A phenylalanine projects from the greasy helix near the start of GldH, a gliding motility lipoprotein from Bacteroidota. Leucines and alanines surround it, and more polar strands lie nearby. Every structure and binding outcome described here is computed, and none has been measured.

The target sequence: MRKALILFLLLAACTKGLLYSSYQAVPSDGWDKNERLLFEYTSADSVGLHNLFITIRNDESFPYSNLFLITTITFPGGNELQDTLEYAMAEPDGRWLGSGMGGVKESKLWYKENVVFPENGVYRIHIAHAMRHNGEEQGIDRLQGITDVGLEIEKAE

The starting design, a 91-residue minibinder: HHLSREEMREAREEFEAFMRKQANIFAEDFKKMSPDEREVFAEKLLEVFIALREDYAEFLTEEVIRDFLERVGFSEEEIERFLELYFAAVQ

The predicted pose of the binder on its target:
Amino acid sequence: MRKALILFLLLAACTKGLLYSSYQAVPSDGWDKNERLLFEYTSADSVGLHNLFITIRNDESFPYSNLFLITTITFPGGNELQDTLEYAMAEPDGRWLGSGMGGVKESKLWYKENVVFPENGVYRIHIAHAMRHNGEEQGIDRLQGITDVGLEIEKAE
Amino acid sequence: HHLSREEMREAREEFEAFMRKQANIFAEDFKKMSPDEREVFAEKLLEVFIALREDYAEFLTEEVIRDFLERVGFSEEEIERFLELYFAAVQ
């Protein structure tokens, strides 16, 4: 019964105020540098505060300790906001920071905190990797080891 | 490993009582949820039931699942959809 109790406690904690949760699988042969994963969120609350998280699932084949992402939010009115993000994925000794029992680890990463969706309608959020080899200007064409990318949106307190 | 008839009955009763307690806890929160929150909650709940099946398949019957969803406050249409997704996922 202990495992069952833990699952229901996690359910309660993870779903409190959760408005959006979507995941996309990355092809097993890698995440193409030109592949932008699209997440669409329809907002009807133009005054409330929201927290946005990017969820990353990786396996042991991910060869880096950090992950670089480029995000683009397209507002219902057509304006765009782009961010370049860097997240630690492992300790310097190689131990994964993500959670999970097995070969796949999950990281829930802060993307935006206490933001408003000022327009009602559909927001399109594209996420792509921006990984590079050290000292190289060109990006990595096909990133190995990322199995899933997700977006979660919750009410801010 | 073979449990006695009485041991099986006691384990089933304990599991069912636990599930009713969890359902009653979630019922209060569910009433306050928006339609969007309810949809996400249902998706996460489905993942929980699939994970529970690994250890509790003998006890996690359609009747137990249906009773749980009714107690939480899902509509009959929502319950039927949930059960379709659950059984599709565990086949």
């Amino acid at each position: 019964m202990r495992k069952a109790l833990i699952l229901f406690l996690l359910l309660a904690a993870c779903t409190k105020g959760l408005l959006y949760s979507s995941y996309q699988a990355v092809p097993s042969d890698g995440w193409d540098k030109n592949e932008r994963l699209l997440f669409e969120y329809t907002s009807a609350d133009s005054v409330g505060l929201h927290n946005l998280f990017i969820t990353i699932r990786n396996d042991e084949s991910f060869p880096y300790s950090n992950l670089f992402l480029i995000t683009t939010i397209t507002f219902p009115g057509g304006n765009e906001l782009q961010d370049t993000l860097e997240y630690a994925m492992a300790e310097p000794d190689g131990r994964w920071l993500g959670s999970g029992m097995g070969g796949v680890k999950e990281s829930k990463l802060w993307y935006k905190e206490n933001v408003v969706f000022p327009e009602n309608g559909v927001y399109r959020i594209h996420i792509a990797h921006a990984m590079r080899h050290n000292g190289e200007e060109q990006g990595i064409d096909r990133l190995q080891g990322i199995t899933d990318v997700g977006l979660e949106i919750e009410k801010a307190e | 490993h073979h449990l006695s008839r009485e041991e099986m009955r006691e384990a089933r009763e304990e599991f069912e009582a636990f599930m009713r307690k969890q359902a009653n806890i979630f019922a209060e929160d569910f009433k306050k949820m928006s339609p969007d929150e309810r949809e996400v909650f249902a998706e996460k709940l489905l993942e929980v039931f699939i994970a529970l099946r690994e250890d509790y398949a003998e006890f996690l019957t359609e009747e137990v699942i249906r009773d749980f969803l009714e107690r939480v406050g899902f509509s009959e249409e929502e319950i039927e959809r949930f059960l379709e997704l659950y059984f599709a996922a565990v086949q």

That phenylalanine is the target's F8. The binder's first two helices enclose it, with help from F68 on the third, while the second helix also reaches the target's L18 to S21. Each round edits the working design, the best one so far. Edits always name binder residues.

What does F18->I do in round 1? It gives a poorer predicted binder. F18, on the first helix, lies against the target's M1, A4, L5 and F8, whereas the isoleucine variant has no reliable placement on the target. A shorter, branched side chain probably cannot cover the same patch.

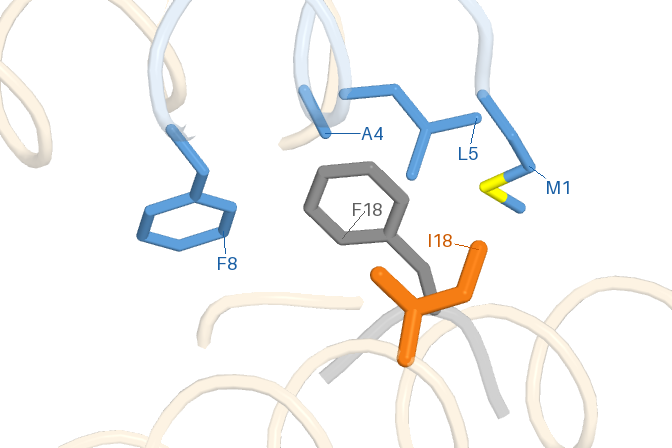
F18->I beside the target's M1, A4, L5 and F8, with the old side chain gray, the new one orange and target residues blue. The close-ups each come from a single predicted structure, whose polar contacts are dashed; some don't hold up in repeat predictions, and the text doesn't count them.

How do M19->V and F49->K fare together in round 2? The variant is predicted to bind more weakly. M19 and F49 reach the target's F8 from the first and second helices, and after the edits the binding arrangement is uncertain. Valine shortens one nonpolar contact and lysine brings charge to the other, so either could be responsible.

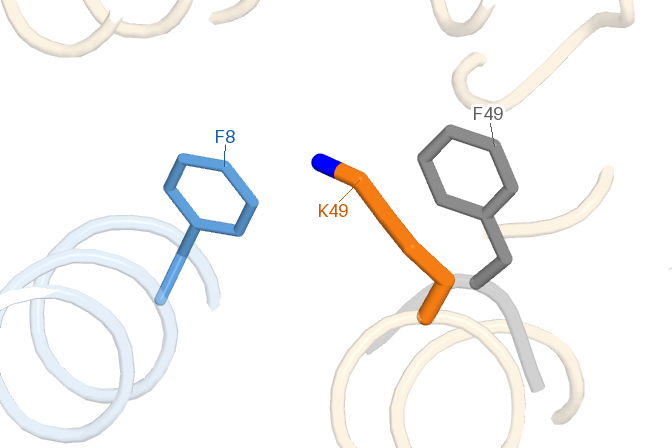
F49->K next to the target's F8.

And F18->R, in round 3? This is a poorer predicted binder than the working design, with no dependable fit. Arginine has the length to reach the target's M1, A4, L5 and F8, but their side chains offer its charge no partner, which may explain why it cannot stand in for the ring.

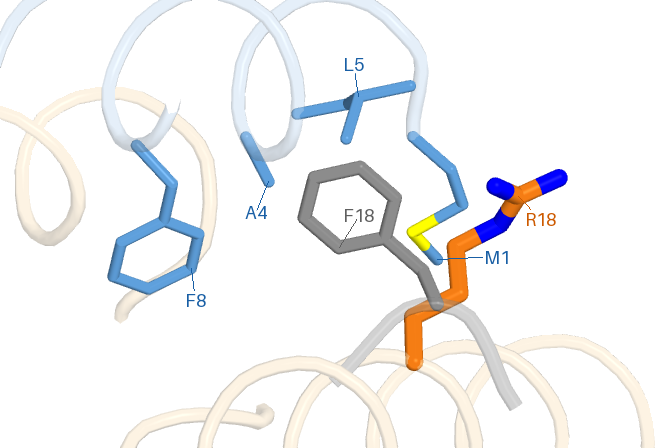
F18->R with the target's M1, A4, L5 and F8.

What comes of E14->R, F26->Y, F41->M and D55->Q in round 4? Predicted binding is weaker, and the new contacts cannot be trusted. Beforehand, E14 only grazes the target's M1, F26 covers F8, L11 and A12, F41 meets L11 and T15, and D55 forms a salt bridge with K3. The edits alter both rings and remove that charge pair, and their effects cannot be separated.

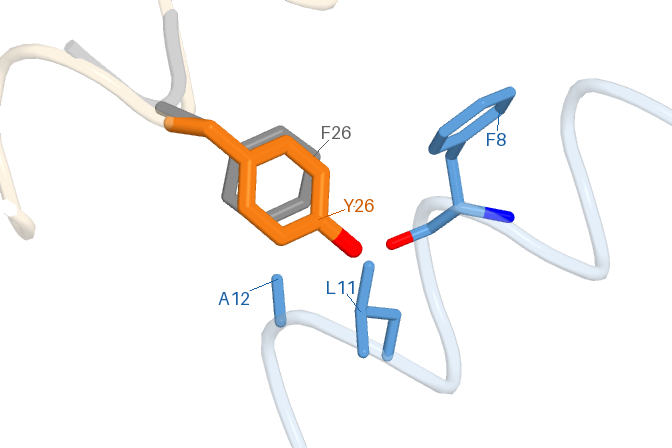
F26->Y near the target's F8, L11 and A12.

What happens with M33->K in round 5? The result is a better predicted binder and becomes the working design. Position 33 lies in a loop, where neither side chain keeps contact with the target. Elsewhere, the binder's D36, V40 and A51 gain contacts with the target's Y20, S21 and L7, respectively. The binder's E37 loses its salt bridge to K155, K44 its hydrogen bond to S21, and L45 its contact with L11. Lysine may suit an exposed loop, but this reshuffling does not clearly explain the gain.

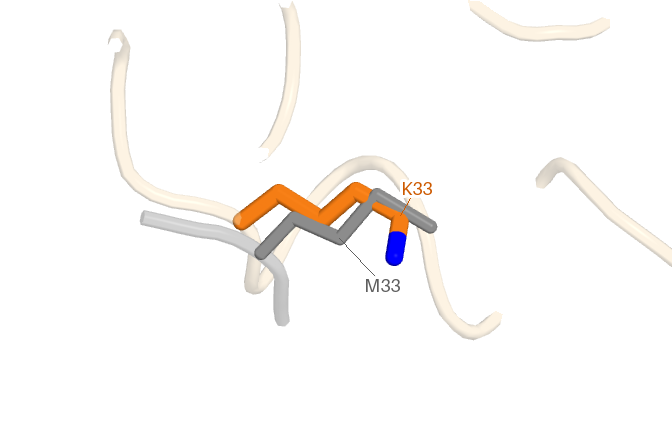
M33->K, with no target residue close enough to draw.

Where do Q22->Y, F26->E, L52->R and Y56->P lead in round 6? They make a far poorer predicted binder, with no settled position on the target. The original residues all line the target's helix: Q22 at F8, F26 at F8, L11 and A12, L52 at A4, L7 and F8, and Y56 at A4 and M1, whose backbone it hydrogen bonds. Charges on a greasy face and a proline in a helix are plausible causes, though none is tested alone.

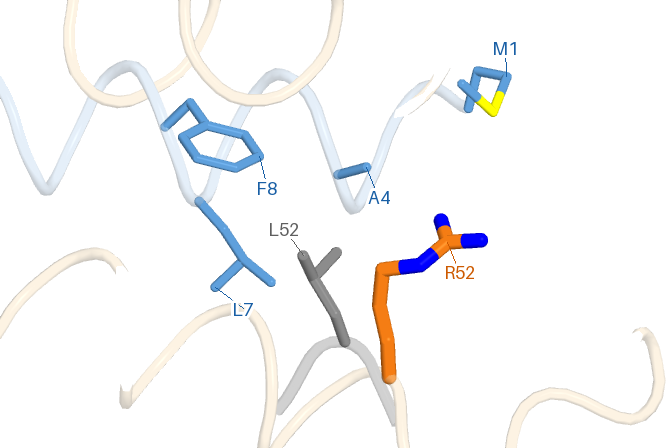
L52->R beside the target's M1, A4, L7 and F8.

What about Q22->M with D36->N in round 7? This design is predicted to bind more tightly, and both edits are carried forward. On the first helix, Q22 touches the target's F8, while the nonpolar methionine reaches L5 as well. On the second, D36 rests against the target's Y20, whereas asparagine hydrogen bonds to the target's Y41 and the backbone of T42. Its amide can donate hydrogen bonds, which a charged aspartate cannot. The binder's E37 and K44 also recover their links to K155 and S21, and V40 trades S21 for L19. Either edit, or both, may account for the gain.

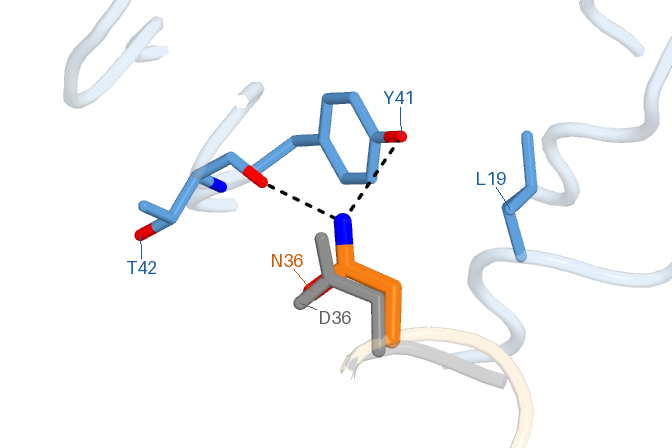
D36->N with the target's L19, Y41 and T42.

What is the effect of N24->E and R38->K in round 8? Predicted binding is about the same, so the working design stays. These positions, on the first and second helices, make no lasting target contact before or after. Swapping polar residues away from the interface seems to matter little here.

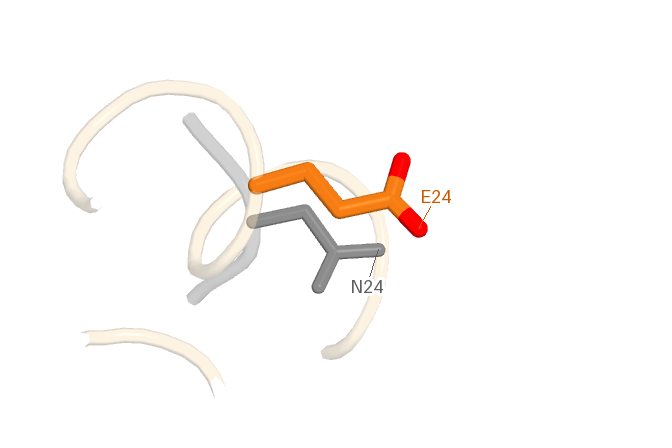
N24->E, with no target residue within drawing range.

How does round 9 go, with F15->L, M22->F, F41->N and D55->Y? The variant is predicted to bind much more weakly, and its placement is unreliable. In the working design F15 contacts the target's M1, M22 contacts L5 and F8, F41 contacts L11 and T15, and D55 pairs with K3. A rigid ring at 22 may crowd the helix, but the rings lost at 15 and 41 or the missing charge could matter as much.

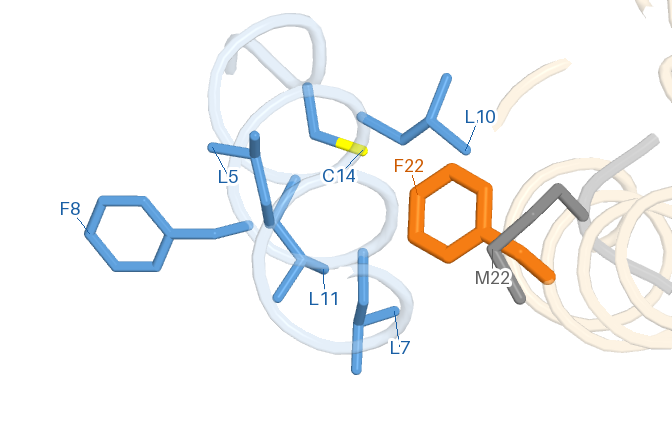
M22->F among the target's L5, L7, F8, L10, L11 and C14.

What follows from F18->W and F41->Y in round 10? A much poorer predicted binder results. Tryptophan still meets the target's M1, A4, L5 and F8, and tyrosine still meets L11 and T15. However, the binder's M22 loses the target's L5, and F26 loses A12. The larger rings may nudge the helices apart, though such modest contact changes do not fully explain the drop.

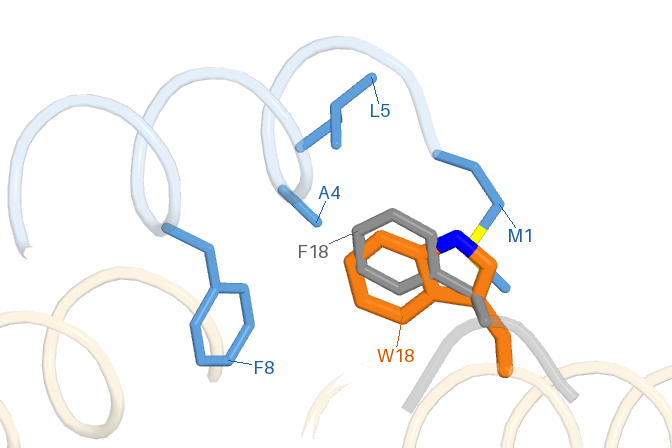
F18->W against the target's M1, A4, L5 and F8.

What does round 11 show for N36->R? The design is predicted to bind far more weakly. N36 hydrogen bonds to the target's Y41 and T42 backbone, while the arginine variant has no trustworthy fit. Arginine can donate hydrogen bonds too, so its length or charge is the likely obstacle. Because this edit stands alone, it shows that position 36 matters to the prediction.

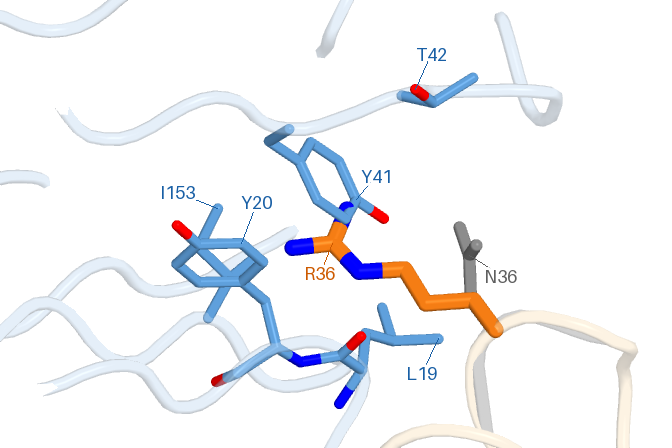
N36->R near the target's L19, Y20, Y41, T42 and I153.

How do M19->Y and F41->L turn out in round 12? Together they yield a far poorer predicted binder whose contacts are uncertain. M19 originally touches the target's F8, and F41 touches L11 and T15. Tyrosine may be too bulky at one site, or leucine too small at the other, even though both can make hydrophobic contacts.

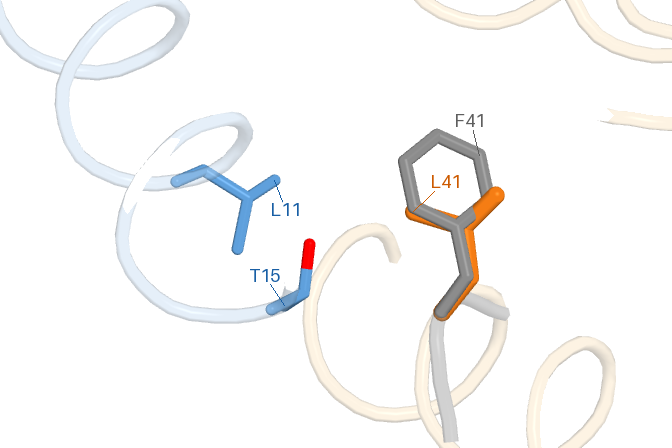
F41->L beside the target's L11 and T15.

What do R38->K, E43->D, R53->H and L85->K bring in round 13? The variant is a better predicted binder and takes over as the working design. E43 just brushes the target's S21, and the shorter aspartate has no regular target contact. Neither do positions 38 and 53 on the second helix or 85 on the fourth, before or after. The contacts therefore leave the gain unexplained. R38->K is also part of the neutral round 8, but no edit here is isolated.

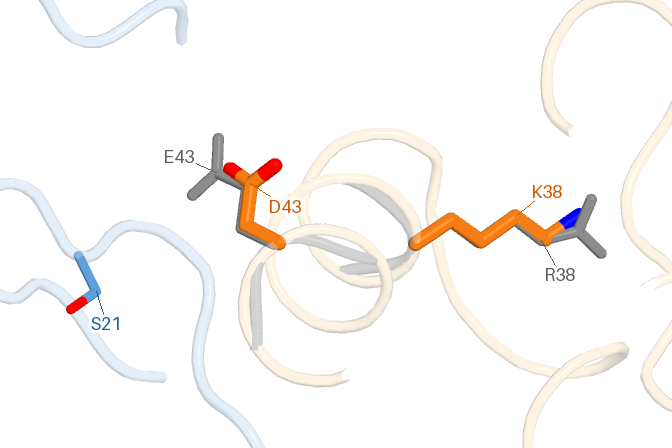
E43->D and R38->K, shown with the target's S21.

And E14->Q with E37->K, in round 14? Binding is predicted to be much weaker, with no clear arrangement on the target. E14 has only a glancing contact with the target's M1, but E37 leans on L19 and forms a salt bridge with K155. Putting lysine opposite lysine would turn attraction into repulsion, making E37->K the likelier cause, although the pair cannot prove it.

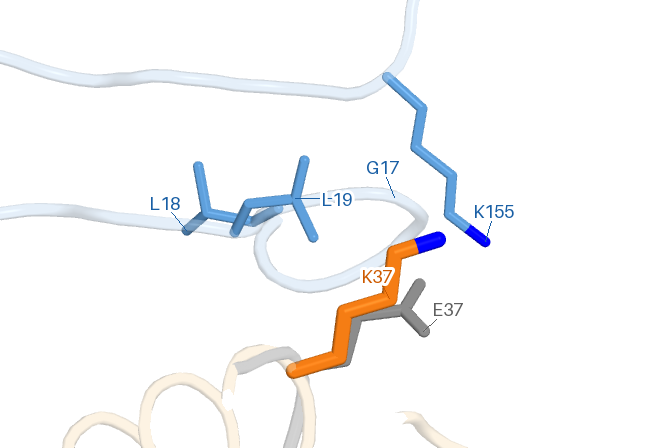
E37->K with the target's G17, L18, L19 and K155.

What happens to the design with F26->H in round 15? It becomes a much poorer predicted binder and cannot be placed reliably. F26, on the first helix, covers the target's F8, L11 and A12. Histidine keeps a flat ring but is smaller and more polar, which suggests that this patch needs a fully nonpolar surface.

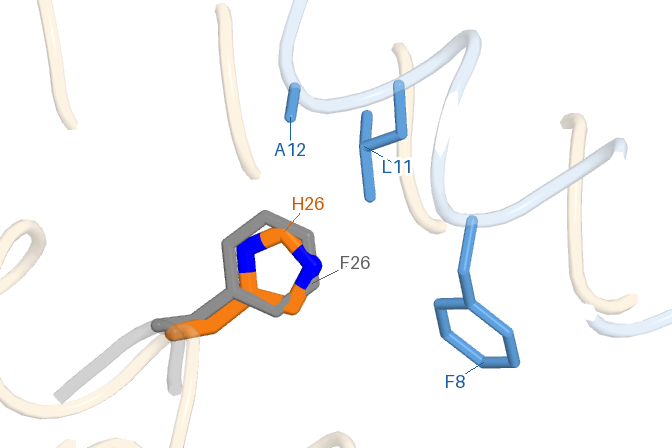
F26->H facing the target's F8, L11 and A12.

How do F18->Y and V40->I compare with the working design in round 16? They are predicted to bind far more weakly, and their contacts are unresolved. F18 sits against the target's M1, A4, L5 and F8, and V40 against L18, L19 and Y20. One edit adds a hydroxyl and the other a carbon. Either site may be too snug for the addition.

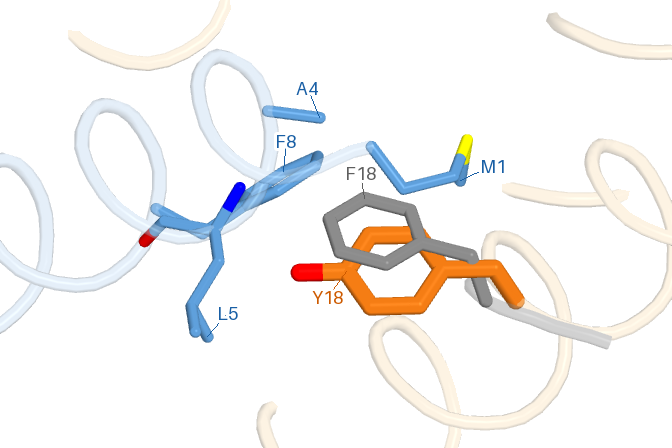
F18->Y alongside the target's M1, A4, L5 and F8.

What does L45->M do in round 17? Predicted binding is essentially unchanged, and leucine stays. L45, on the second helix, contacts the target's L11, while methionine reaches both L11 and F8. The position appears to accept either nonpolar side chain, and the added contact brings no evident benefit.

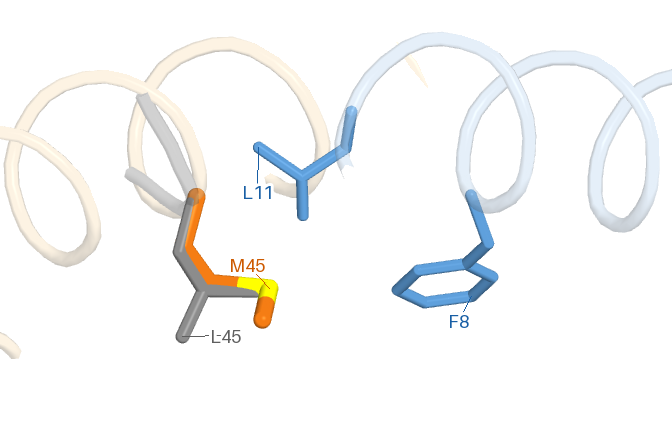
L45->M next to the target's F8 and L11.

The best design overall comes from round 13 and carries Q22->M, M33->K, D36->N, R38->K, E43->D, R53->H and L85->K. It is a far better predicted binder than the start, with a confidently modelled interface.

Its sequence: HHLSREEMREAREEFEAFMRKMANIFAEDFKKKSPNEKEVFADKLLEVFIALHEDYAEFLTEEVIRDFLERVGFSEEEIERFLEKYFAAVQ

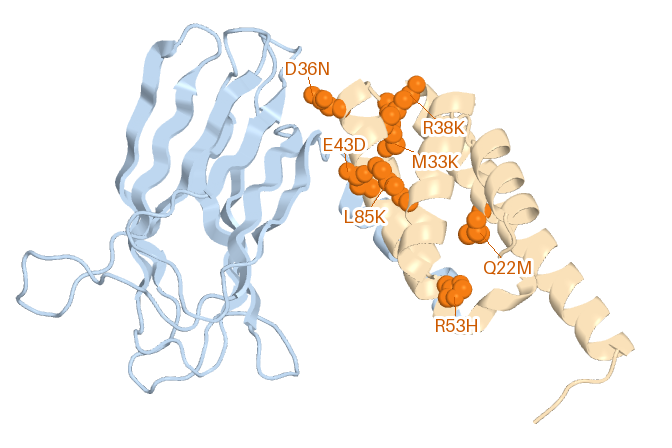
The whole final complex, with the target pale blue, the binder pale orange and side chains that differ from the start as orange spheres.

So what does this target want from a binder? The predictions favor a close, nonpolar enclosure for its F8 and the neighboring helix, built from the binder's F18, M19, M22, F26, F41, V48, F49, L52 and F68, with leucine or methionine at 45. The evidence for phenylalanine is clearest at 18 and 26, where single edits lower predicted binding. Every variant altering F41 is also a poorer predicted binder, though each carries other edits.

Around that core, the favored design has F15 and Y56 at the target's M1, a compact V40 against L18 to Y20, and K44 hydrogen bonding to S21. It places a short amide at 36 for the target's Y41 and T42, and acids at 37 and 55 opposite K155 and K3. The predictions argue against charged or polar groups on the greasy face, resized rings in the core, arginine at 36 and a positive charge facing K155. Polar edits away from the interface are tolerated and sometimes improve predicted binding.